The target was a DUF2625 domain-containing protein from Myxococcota: MPVSREDGQRTLESLQVSTRSPMGALAFHTGGLLVDHGWLRILGGGCDEFPRALDRWNHVGATPRCHHGLLIADDLVGGFFAWFREPRTIHYLAPDTLEWEDLGFGYTDWLRWTFTEAFRTFASDFRWDGWEKEVPRADQALGIYPPLFTEKSHISKRARRAVPIDEVWLLINQFADQLRTE

The starting binder was a nanobody, numbered here sequentially rather than by an antibody scheme: QVQLVESGGGVVQTGDSLMLSCTVSGHTSGIQAVGWFRQTPRKQREFVAAIKWDNDKPIYGNSVKGRFTVSRDNAKNMVYLRMNSLKPEDTAVYFCAVDVTFNPRYSRESNYDYWGQGTQVTVSS

Here is the predicted structure of the unmutated complex.
């Protein structure tokens, strides 16, 4: 995904990173990456087809969107990847458990993993026949009803609709908070 | 094809330490991780810790972070769970399990293909 030089430079300056880091290089040189036919969206500097920038999505310089660290990617079924401050590894907020799961990767190793068959194995647990035809815009994910953390039905039998990603983020955290208070 | 035997369980007092061992044998070339889980009679198995086979990186459940450590001896195909500052709430049957998938969902019971028989840990007040 191409990025304007101005948007790439702004993203680097906001994050206070250089192009010598993999994250900095991604943010400066790309608007973001669509991986595996758009299943996974990896945040970069933003562009028309990927209208979220890594710094602005995370509210860098303000109250962070994710208090554990930096949100770096999300997937079609509303799973979120974050680079935690402690431990300093990539965690996955899983839509089927509503828990942050430590994947045991640093950023560079995580990025490499997303291009492997092992990532497709991870993703396949959430897939259905024909999912490629249901891929929304990169600023959306599928709202799934009933939610995946219920025990009712296979994902292939659930209703799915494109929903803005900021609403998906809000909703998953609301569900997680409700389950913890009960 | 993979066989797991836990040992080192027993009865200890609150505040004590205990080390569990897991011996991994059989066809070990495909192992991606070894995990520790625990179960009380009324609850589902709870994730305790895991160790990645390629780099020995530990992963911990929230309830044991800072108190437990997981490690291994590559030469002996043994995995250890060192449990410090034990509490009555740590009383459970402890199981080790082997993950042969390339799926990094190490905290999920369903991610593990082979399981040991378990060892009882009882922490008295």
């Amino acid at each position: 995904m191409p990025v304007s030089r101005e948007d790439g430079q702004r993203t680097l300056e906001s994050l206070q990173v250089s192009t010598r880091s993999p994250m900095g290089a991604l943010a400066f040189h790309t608007g973001g990456l669509l991986v595996d036919h758009g299943w996974l969206r990896i945040l970069g500097g933003g562009c028309d087809e990927f209208p979220r920038a890594l710094d602005r999505w995370n509210h860098v310089g303000a109250t962070p969107r994710c208090h554990h660290g930096l949100l770096i990617a999300d997937d079609l079924v509303g799973g979120f990847f974050a680079w935690f401050r402690e431990p300093r590894t990539i965690h996955y907020l899983a839509p089927d458990t509503l828990e942050w799961e430590d994947l045991g990767f640093g950023y560079t190793d995580w990025l490499r993993w997303t291009f492997t068959e092992a990532f497709r194995t991870f993703a396949s647990d959430f897939r259905w026949d024909g999912w490629e035809k249901e891929v929304p815009r990169a600023d959306q994910a599928l709202g799934i009803y009933p939610p995946l953390f219920t025990e009712k039905s296979h994902i292939s039998k659930r209703a799915r609709r494109a929903v803005p990603i900021d609403e998906v983020w809000l909703l998953i955290n609301q569900f997680a908070d409700q389950l913890r208070t009960e | 094809q993979v066989q797991l035997v836990e040992s080192g369980g027993g009865v200890v007092q609150t505040g004590d330490s205990l080390m569990l061992s897991c011996t991994v044998s059989g066809h070990t070339s495909g192992i991606q991780a070894v995990g520790w889980f625990r179960q009380t009679p009324r609850k589902q198995r709870e994730f305790v810790a895991a160790i990645k086979w390629d780099n020995d990186k530990p992963i911990y459940g929230n309830s044991v972070k800072g108190r437990f450590t997981v490690s291994r001896d590559n030469a002996k195909n043994m995995v250890y769970l060192r449990m410090n500052s034990l509490k009555p709430e740590d009383t459970a049957v402890y199981f080790c399990a082997v993950d042969v998938t390339f799926n990094p969902r190490y905290s999920r019971e369903s991610n593990y293909d082979y399981w040991g028989q378990g060892t009882q840990v009882t922490v008295s007040s």

The site centred on target residues Glu101 to Phe105, where a strand ran into a loop. Target Leu103, Phe105, Trp113 and Phe122 formed a hydrophobic patch, accompanied by the acidic Asp96, Glu101, Asp102 and Asp125. The nanobody's CDR3 loop covered the patch, while CDR2 lay against target Asp102 and Gly104. All structures were predicted, and every judgement of binding was computed from their interfaces rather than measured. Each trial altered the best design so far, called the baseline.

## Trial 1: Y106M

The CDR3 swap Y106M ranked far lower than the starting design and was dropped. Binder Tyr106 had rested against target Leu103, which methionine only grazed. A flexible, narrow side chain was probably a poor substitute for the broad face of a ring, even though both could offer nonpolar surface.

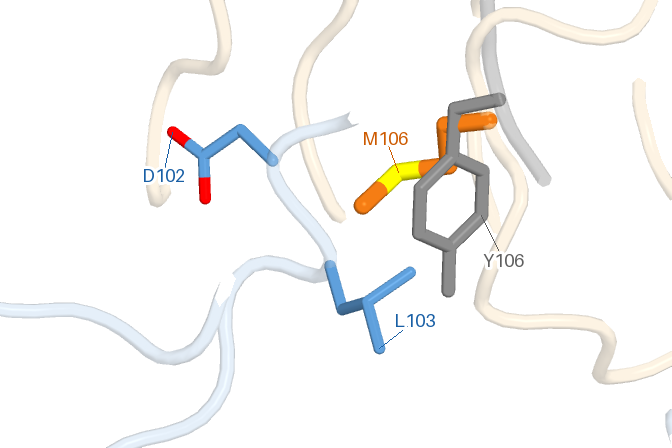
Y106M near target Asp102 and Leu103, with the old side chain in gray, the new one in orange and target residues in blue. Here and below, any dashes link polar atoms that lie close in one sampled model; only those that persist from model to model count as bonds in the text.

## Trial 2: P104A

P104A made the nanobody far less likely to bind, by the model. Pro104 of CDR3 had nestled among target Leu103, Phe105, Trp113 and Phe122, and with alanine there the binder could not be placed reliably. Proline both supplies a compact nonpolar ring and restricts the backbone, so either loss may have mattered.

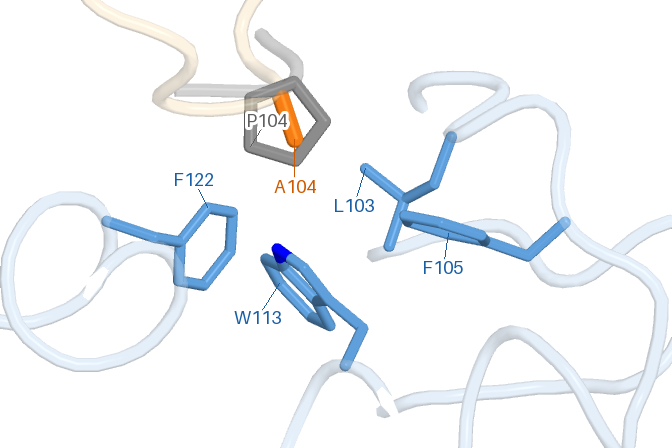
P104A with target Leu103, Phe105, Trp113 and Phe122.

## Trial 3: P104W + S107L

P104W + S107L was predicted to weaken binding greatly. Binder Pro104 had occupied the hydrophobic patch, while Ser107 had only brushed target Glu101. The variant had no dependable binding geometry. Tryptophan may have been too bulky for the proline's place, but its effect could not be separated from that of the leucine.

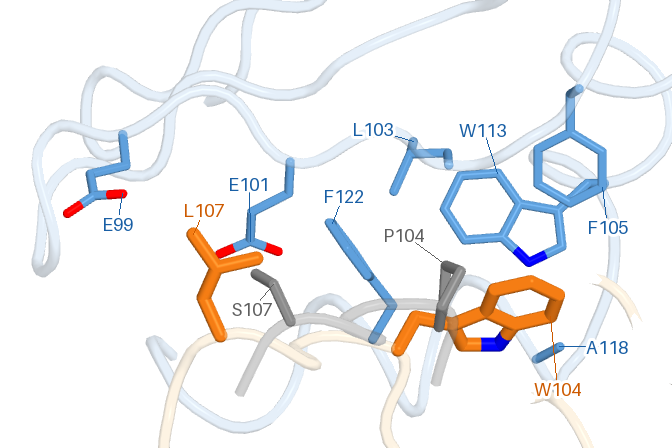
P104W + S107L with target Glu101, Leu103, Phe105, Trp113 and Phe122 among the residues drawn.

## Trial 4: K52L

K52L, in CDR2, ranked higher and became the baseline. Binder Lys52 had donated a hydrogen bond to the backbone of target Gly104, whereas leucine made only a glancing contact there. The contacts alone did not explain the gain. One possibility was that the bond had not repaid the cost of partly removing a charged amine from water.

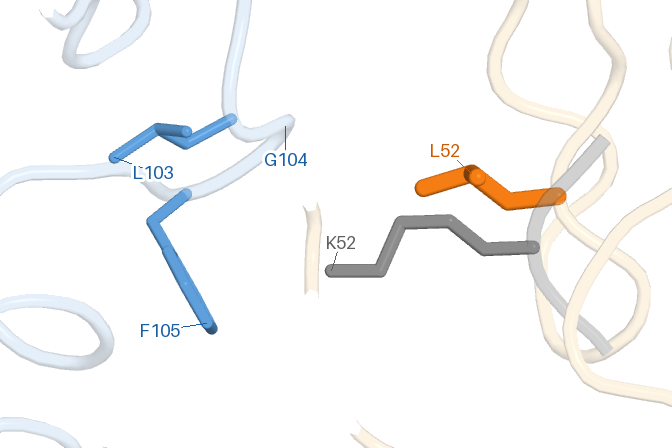
K52L beside target Leu103, Gly104 and Phe105.

## Trial 5: N103H

Against the new baseline, N103H ranked far lower. Asn103 of CDR3 had lain against Phe122 in a target helix, and in the starting design it had also hydrogen-bonded to target Asp125. The histidine variant yielded no trustworthy complex, suggesting that the larger ring was hard to accommodate beside this helix.

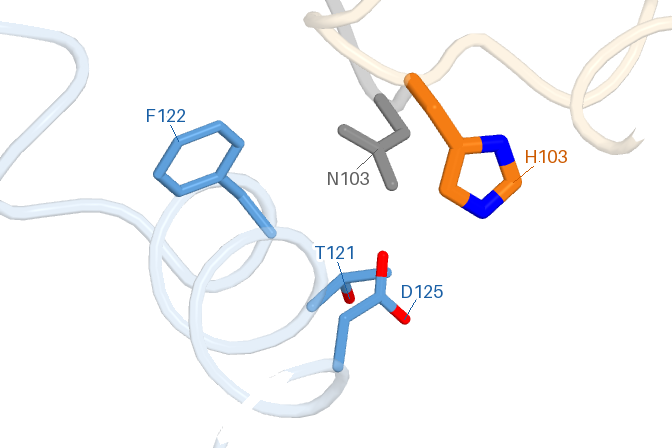
N103H laid onto the earlier design's pose, with target Thr121, Phe122 and Asp125.

## Trial 6: N103L

N103L left the design far less likely to bind, by the model. Leucine contacted target Thr121 where asparagine had met Phe122. Binder Arg105 also lost its salt bridge to target Asp96, although binder Arg108 gained one to target Glu101. Together with the histidine result, this suggested that the small polar amide helped to seat CDR3.

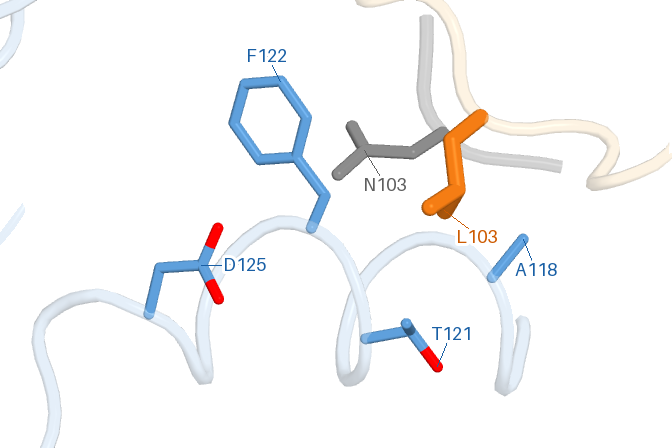
N103L with target Ala118, Thr121, Phe122 and Asp125.

## Trial 7: R105P + Y106K

A large weakening of binding was predicted for R105P + Y106K. Binder Arg105 had formed salt bridges with target Asp96 and Glu101 and leaned on Phe122, while binder Tyr106 had covered target Leu103. No reliable arrangement emerged for the variant. The pair removed a guanidinium group and an aromatic ring and constrained the CDR3 backbone, so neither swap could be blamed alone.

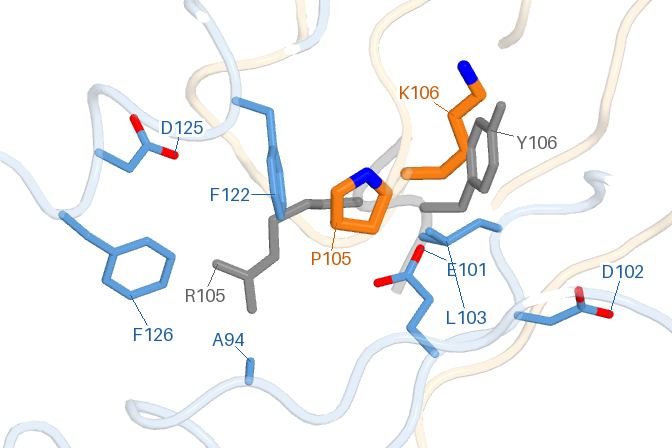
R105P + Y106K with target residues including Glu101, Leu103, Phe122 and Asp125.

## Trial 8: K57H

K57H was predicted to strengthen binding and joined K52L in the baseline. Lys57 of CDR2 had touched target Gly104. Histidine instead lay against target loop residues Pro87 and Thr89 and hydrogen-bonded to Asp102, and binder Leu52 settled onto target Gly104.

The imidazole's combination of a flat face and polar nitrogens apparently suited this spot. The gain came despite the loss of a hydrogen bond from binder Lys65 to the backbone of target Glu86, and of the contact between binder Asn103 and target Phe122.

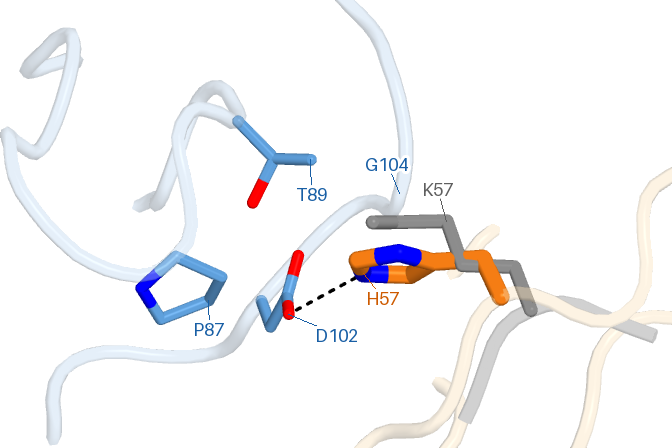
K57H with target Pro87, Thr89, Asp102 and Gly104.

## Trial 9: S107N

S107N ranked about level with the baseline and was not kept. Where Ser107 of CDR3 had scarcely reached target Glu101, asparagine pressed against it and formed a hydrogen bond. Such a bond may simply have replaced those that both side chains could make with water.

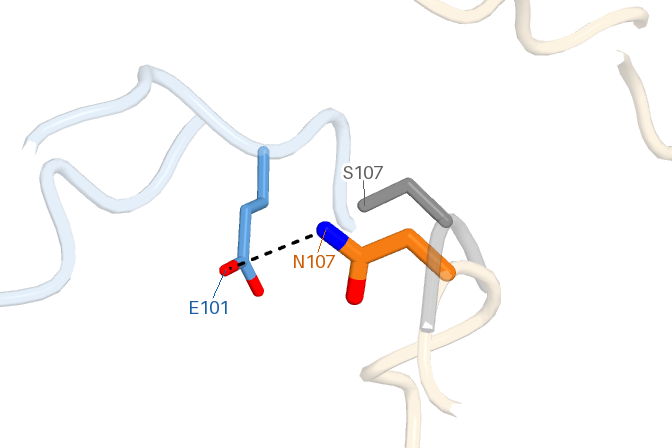
S107N beside target Glu101.

## Trial 10: Q32E

With Q32E, the nanobody was about as likely to bind as before, by the model, and the baseline stood. Neither glutamine nor glutamate at this CDR1 position kept any contact with the target. The added negative charge was presumably too distant from the acidic site to matter.

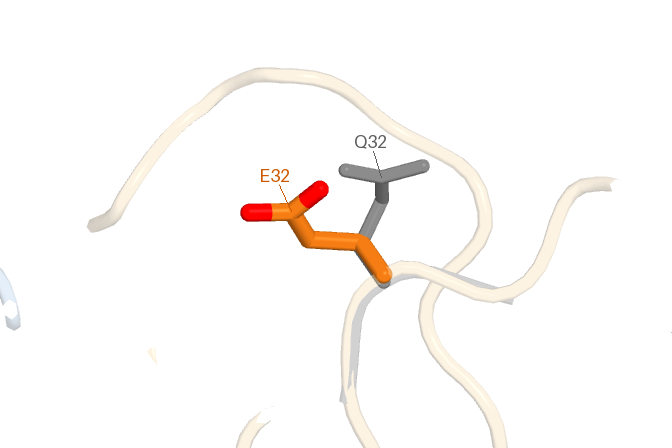
Q32E, with no target residue close enough to be drawn.

## Trial 11: R108K

R108K left predicted binding essentially unchanged and was not adopted. In this baseline, Arg108 of CDR3 only skimmed target Asp96 and Asp125, whereas lysine formed a salt bridge with Asp125. Either positive side chain seemed adequate near these acids, and a more definite ion pair brought no evident advantage.

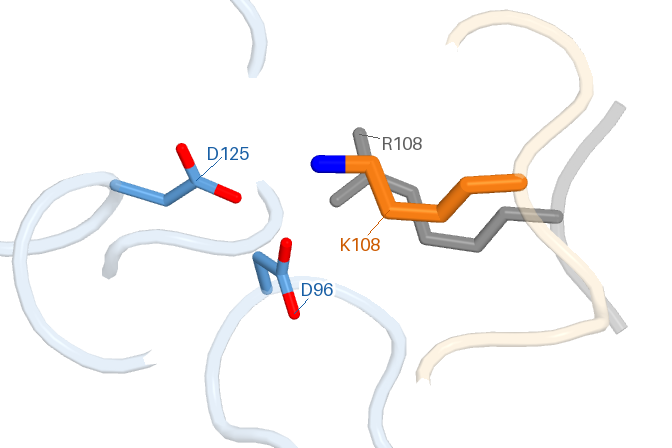
R108K with target Asp96 and Asp125.

## Trial 12: H57Y + P104S

H57Y + P104S ranked far lower than the baseline. Binder His57 had engaged target Pro87, Thr89 and Asp102, and binder Pro104 the hydrophobic patch, but the variant's position on the target was uncertain. A poor fit for polar serine in that patch would have agreed with the earlier proline swaps, though the tyrosine may also have contributed.

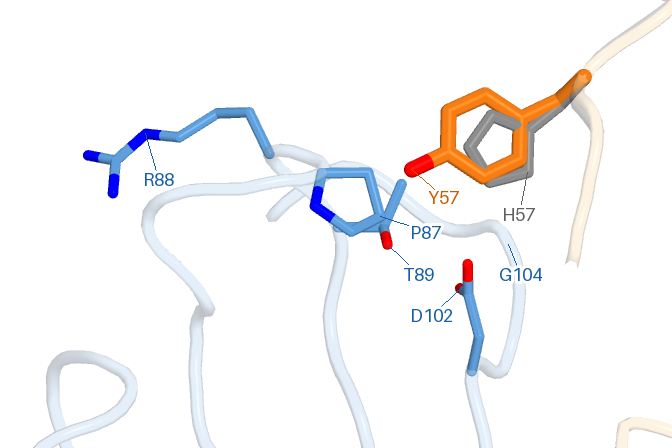
H57Y laid onto the earlier design's pose, with target Pro87, Arg88, Thr89, Asp102 and Gly104.

## Trial 13: D99Q + S107G

The CDR3 pair D99Q + S107G made the design more likely to bind, by the model, and both swaps entered the baseline. Binder residue 99 had no lasting target contact before or after, and glycine gave up the faint contact of Ser107 with target Glu101. Elsewhere, binder Phe102 came to rest on target Phe105, while binder Pro104 lost touch with target Phe122.

The benefit was therefore probably indirect. Glycine may have let the loop adjust, or removing a negative charge may have helped against an acidic site, but neither swap was tested alone.

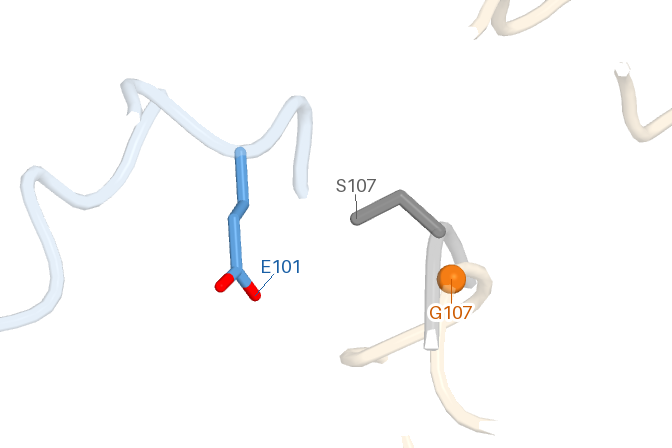
S107G beside target Glu101.

## Trial 14: I59Y

I59Y was predicted to weaken binding sharply. Tyrosine lay against target Asp102, as Ile59 of CDR2 had, but its neighbours lost their hold: binder Leu52 left target Gly104, and binder His57 left target Pro87 and Thr89. Binder Pro104 regained target Phe122 without making up the difference. The larger side chain seemed to have pushed CDR2 out of position.

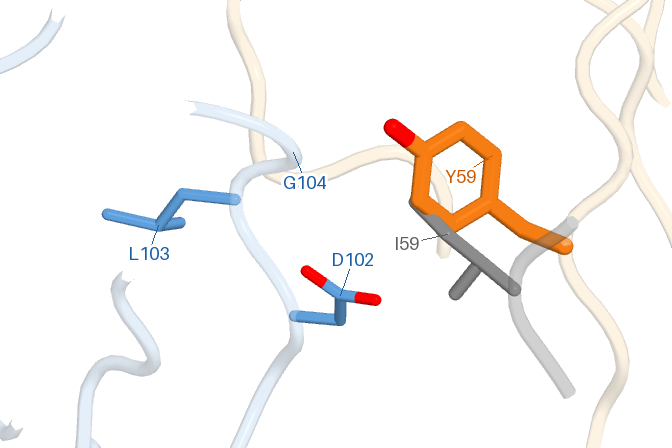
I59Y with target Asp102, Leu103 and Gly104.

## Trial 15: L52I + V100G

L52I + V100G ranked about the same as the baseline, which was retained. Isoleucine met target Gly104 more lightly than leucine had, and CDR3 residue 100 made no consistent target contact in either form. Binder Tyr106 lost its contact with target Leu103. These changes were either tolerated or offset, so loss of that contact may not have been the whole explanation for Y106M.

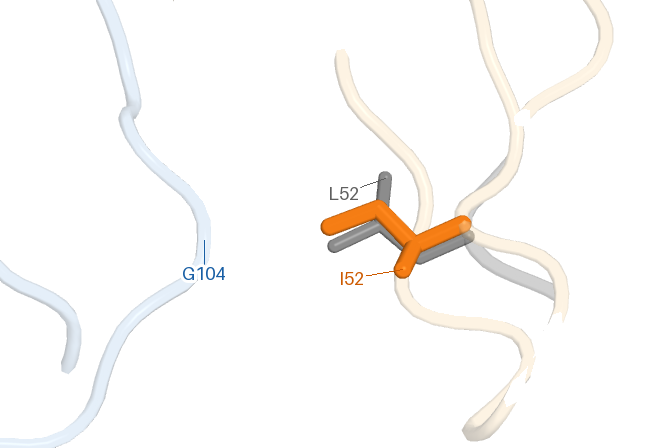
L52I beside target Gly104.

## Trial 16: L52I + P104L

By the model, L52I + P104L was far less likely to bind. Both new residues kept the old partners: target Gly104 for Ile52, and target Leu103, Phe105 and Trp113 for Leu104. Binder Phe102 and Tyr106, however, parted from target Phe105 and Leu103 respectively. New contacts from binder Asn55 and His57 to target Gly104, and a salt bridge from binder Arg108 to target Asp96, did not compensate.

Since L52I had been tolerated in the preceding pair, P104L was the likelier cause. Leucine could reach the patch but perhaps could not hold the loop's shape as proline did.

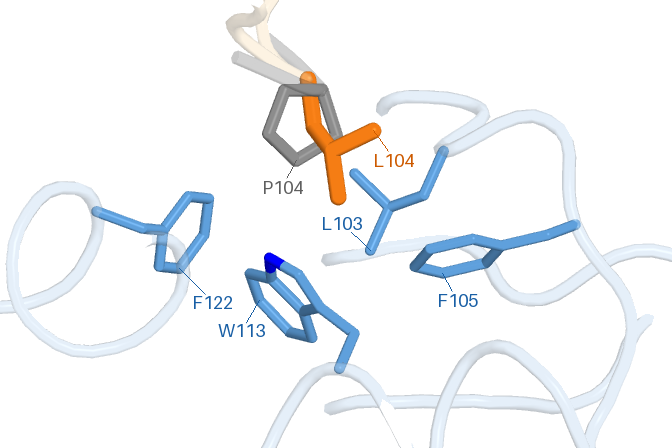
P104L with target Leu103, Phe105, Trp113 and Phe122.

## Trial 17: R105Y

R105Y ranked lower and was discarded. Tyrosine lay against target Tyr92, Glu101 and Phe122, but could not reproduce the salt bridges from binder Arg105 to target Asp96 and Glu101. Binder Arg108 took these over at the expense of its bridge to target Asp125. Binder Pro104 recovered target Phe122, while CDR2 lost contacts with target Gly104 and Thr89. Aromatic packing apparently replaced only part of what arginine had supplied.

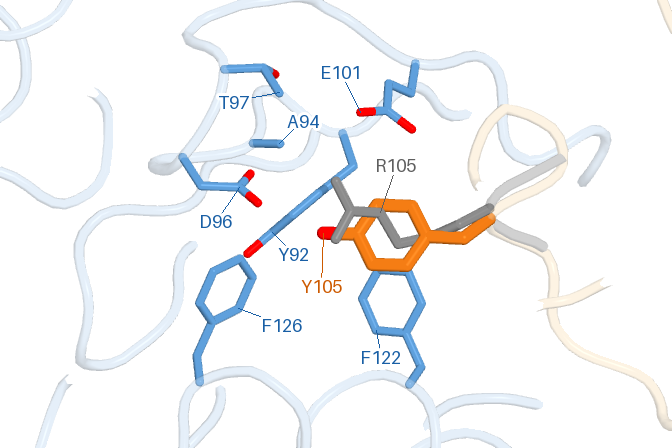
R105Y with target residues including Tyr92, Asp96, Glu101 and Phe122.

## The resulting design

The best design came from trial 13 and carried K52L + K57H + D99Q + S107G. It ranked far higher than the start, and its interface was predicted with confidence.

Its sequence was: QVQLVESGGGVVQTGDSLMLSCTVSGHTSGIQAVGWFRQTPRKQREFVAAILWDNDHPIYGNSVKGRFTVSRDNAKNMVYLRMNSLKPEDTAVYFCAVQVTFNPRYGRESNYDYWGQGTQVTVSS

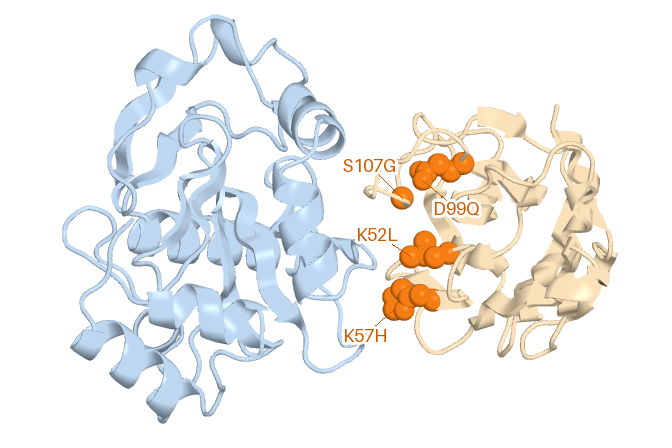
The final complex, with the target in pale blue, the binder in pale orange and side chains that differ from the start as orange spheres.

## What the predictions favoured

In CDR3, the predictions favoured proline at 104 against target Leu103, Phe105 and Trp113. Every variant lacking it ranked far lower, although only alanine was tested alone. Aromatic rings flanked it, with binder Tyr106 on target Leu103 and binder Phe102, which was never varied, on target Phe105. Arginine was preferred at 105, where it paired with target Asp96 and Glu101, and asparagine at 103. Position 108 accepted either arginine or lysine.

In CDR2, the preferred residues were nonpolar leucine at 52 over target Gly104, histidine at 57 to meet target Pro87, Thr89 and Asp102, and isoleucine at 59 against target Asp102. Both original lysines there were better replaced, despite the acidity of the site. Gln99 and Gly107 of CDR3 were favoured as a pair, without steady target contacts of their own.

The swaps to avoid were those that removed binder Pro104 or Arg105, or placed histidine or leucine at 103, methionine at 106, or a bulky tyrosine at 59. An extra polar contact at 107 or 108 brought no clear predicted gain. Overall, the predictions favoured a binder that kept its proline on the hydrophobic patch, its arginine between the acids and CDR2 closely seated alongside.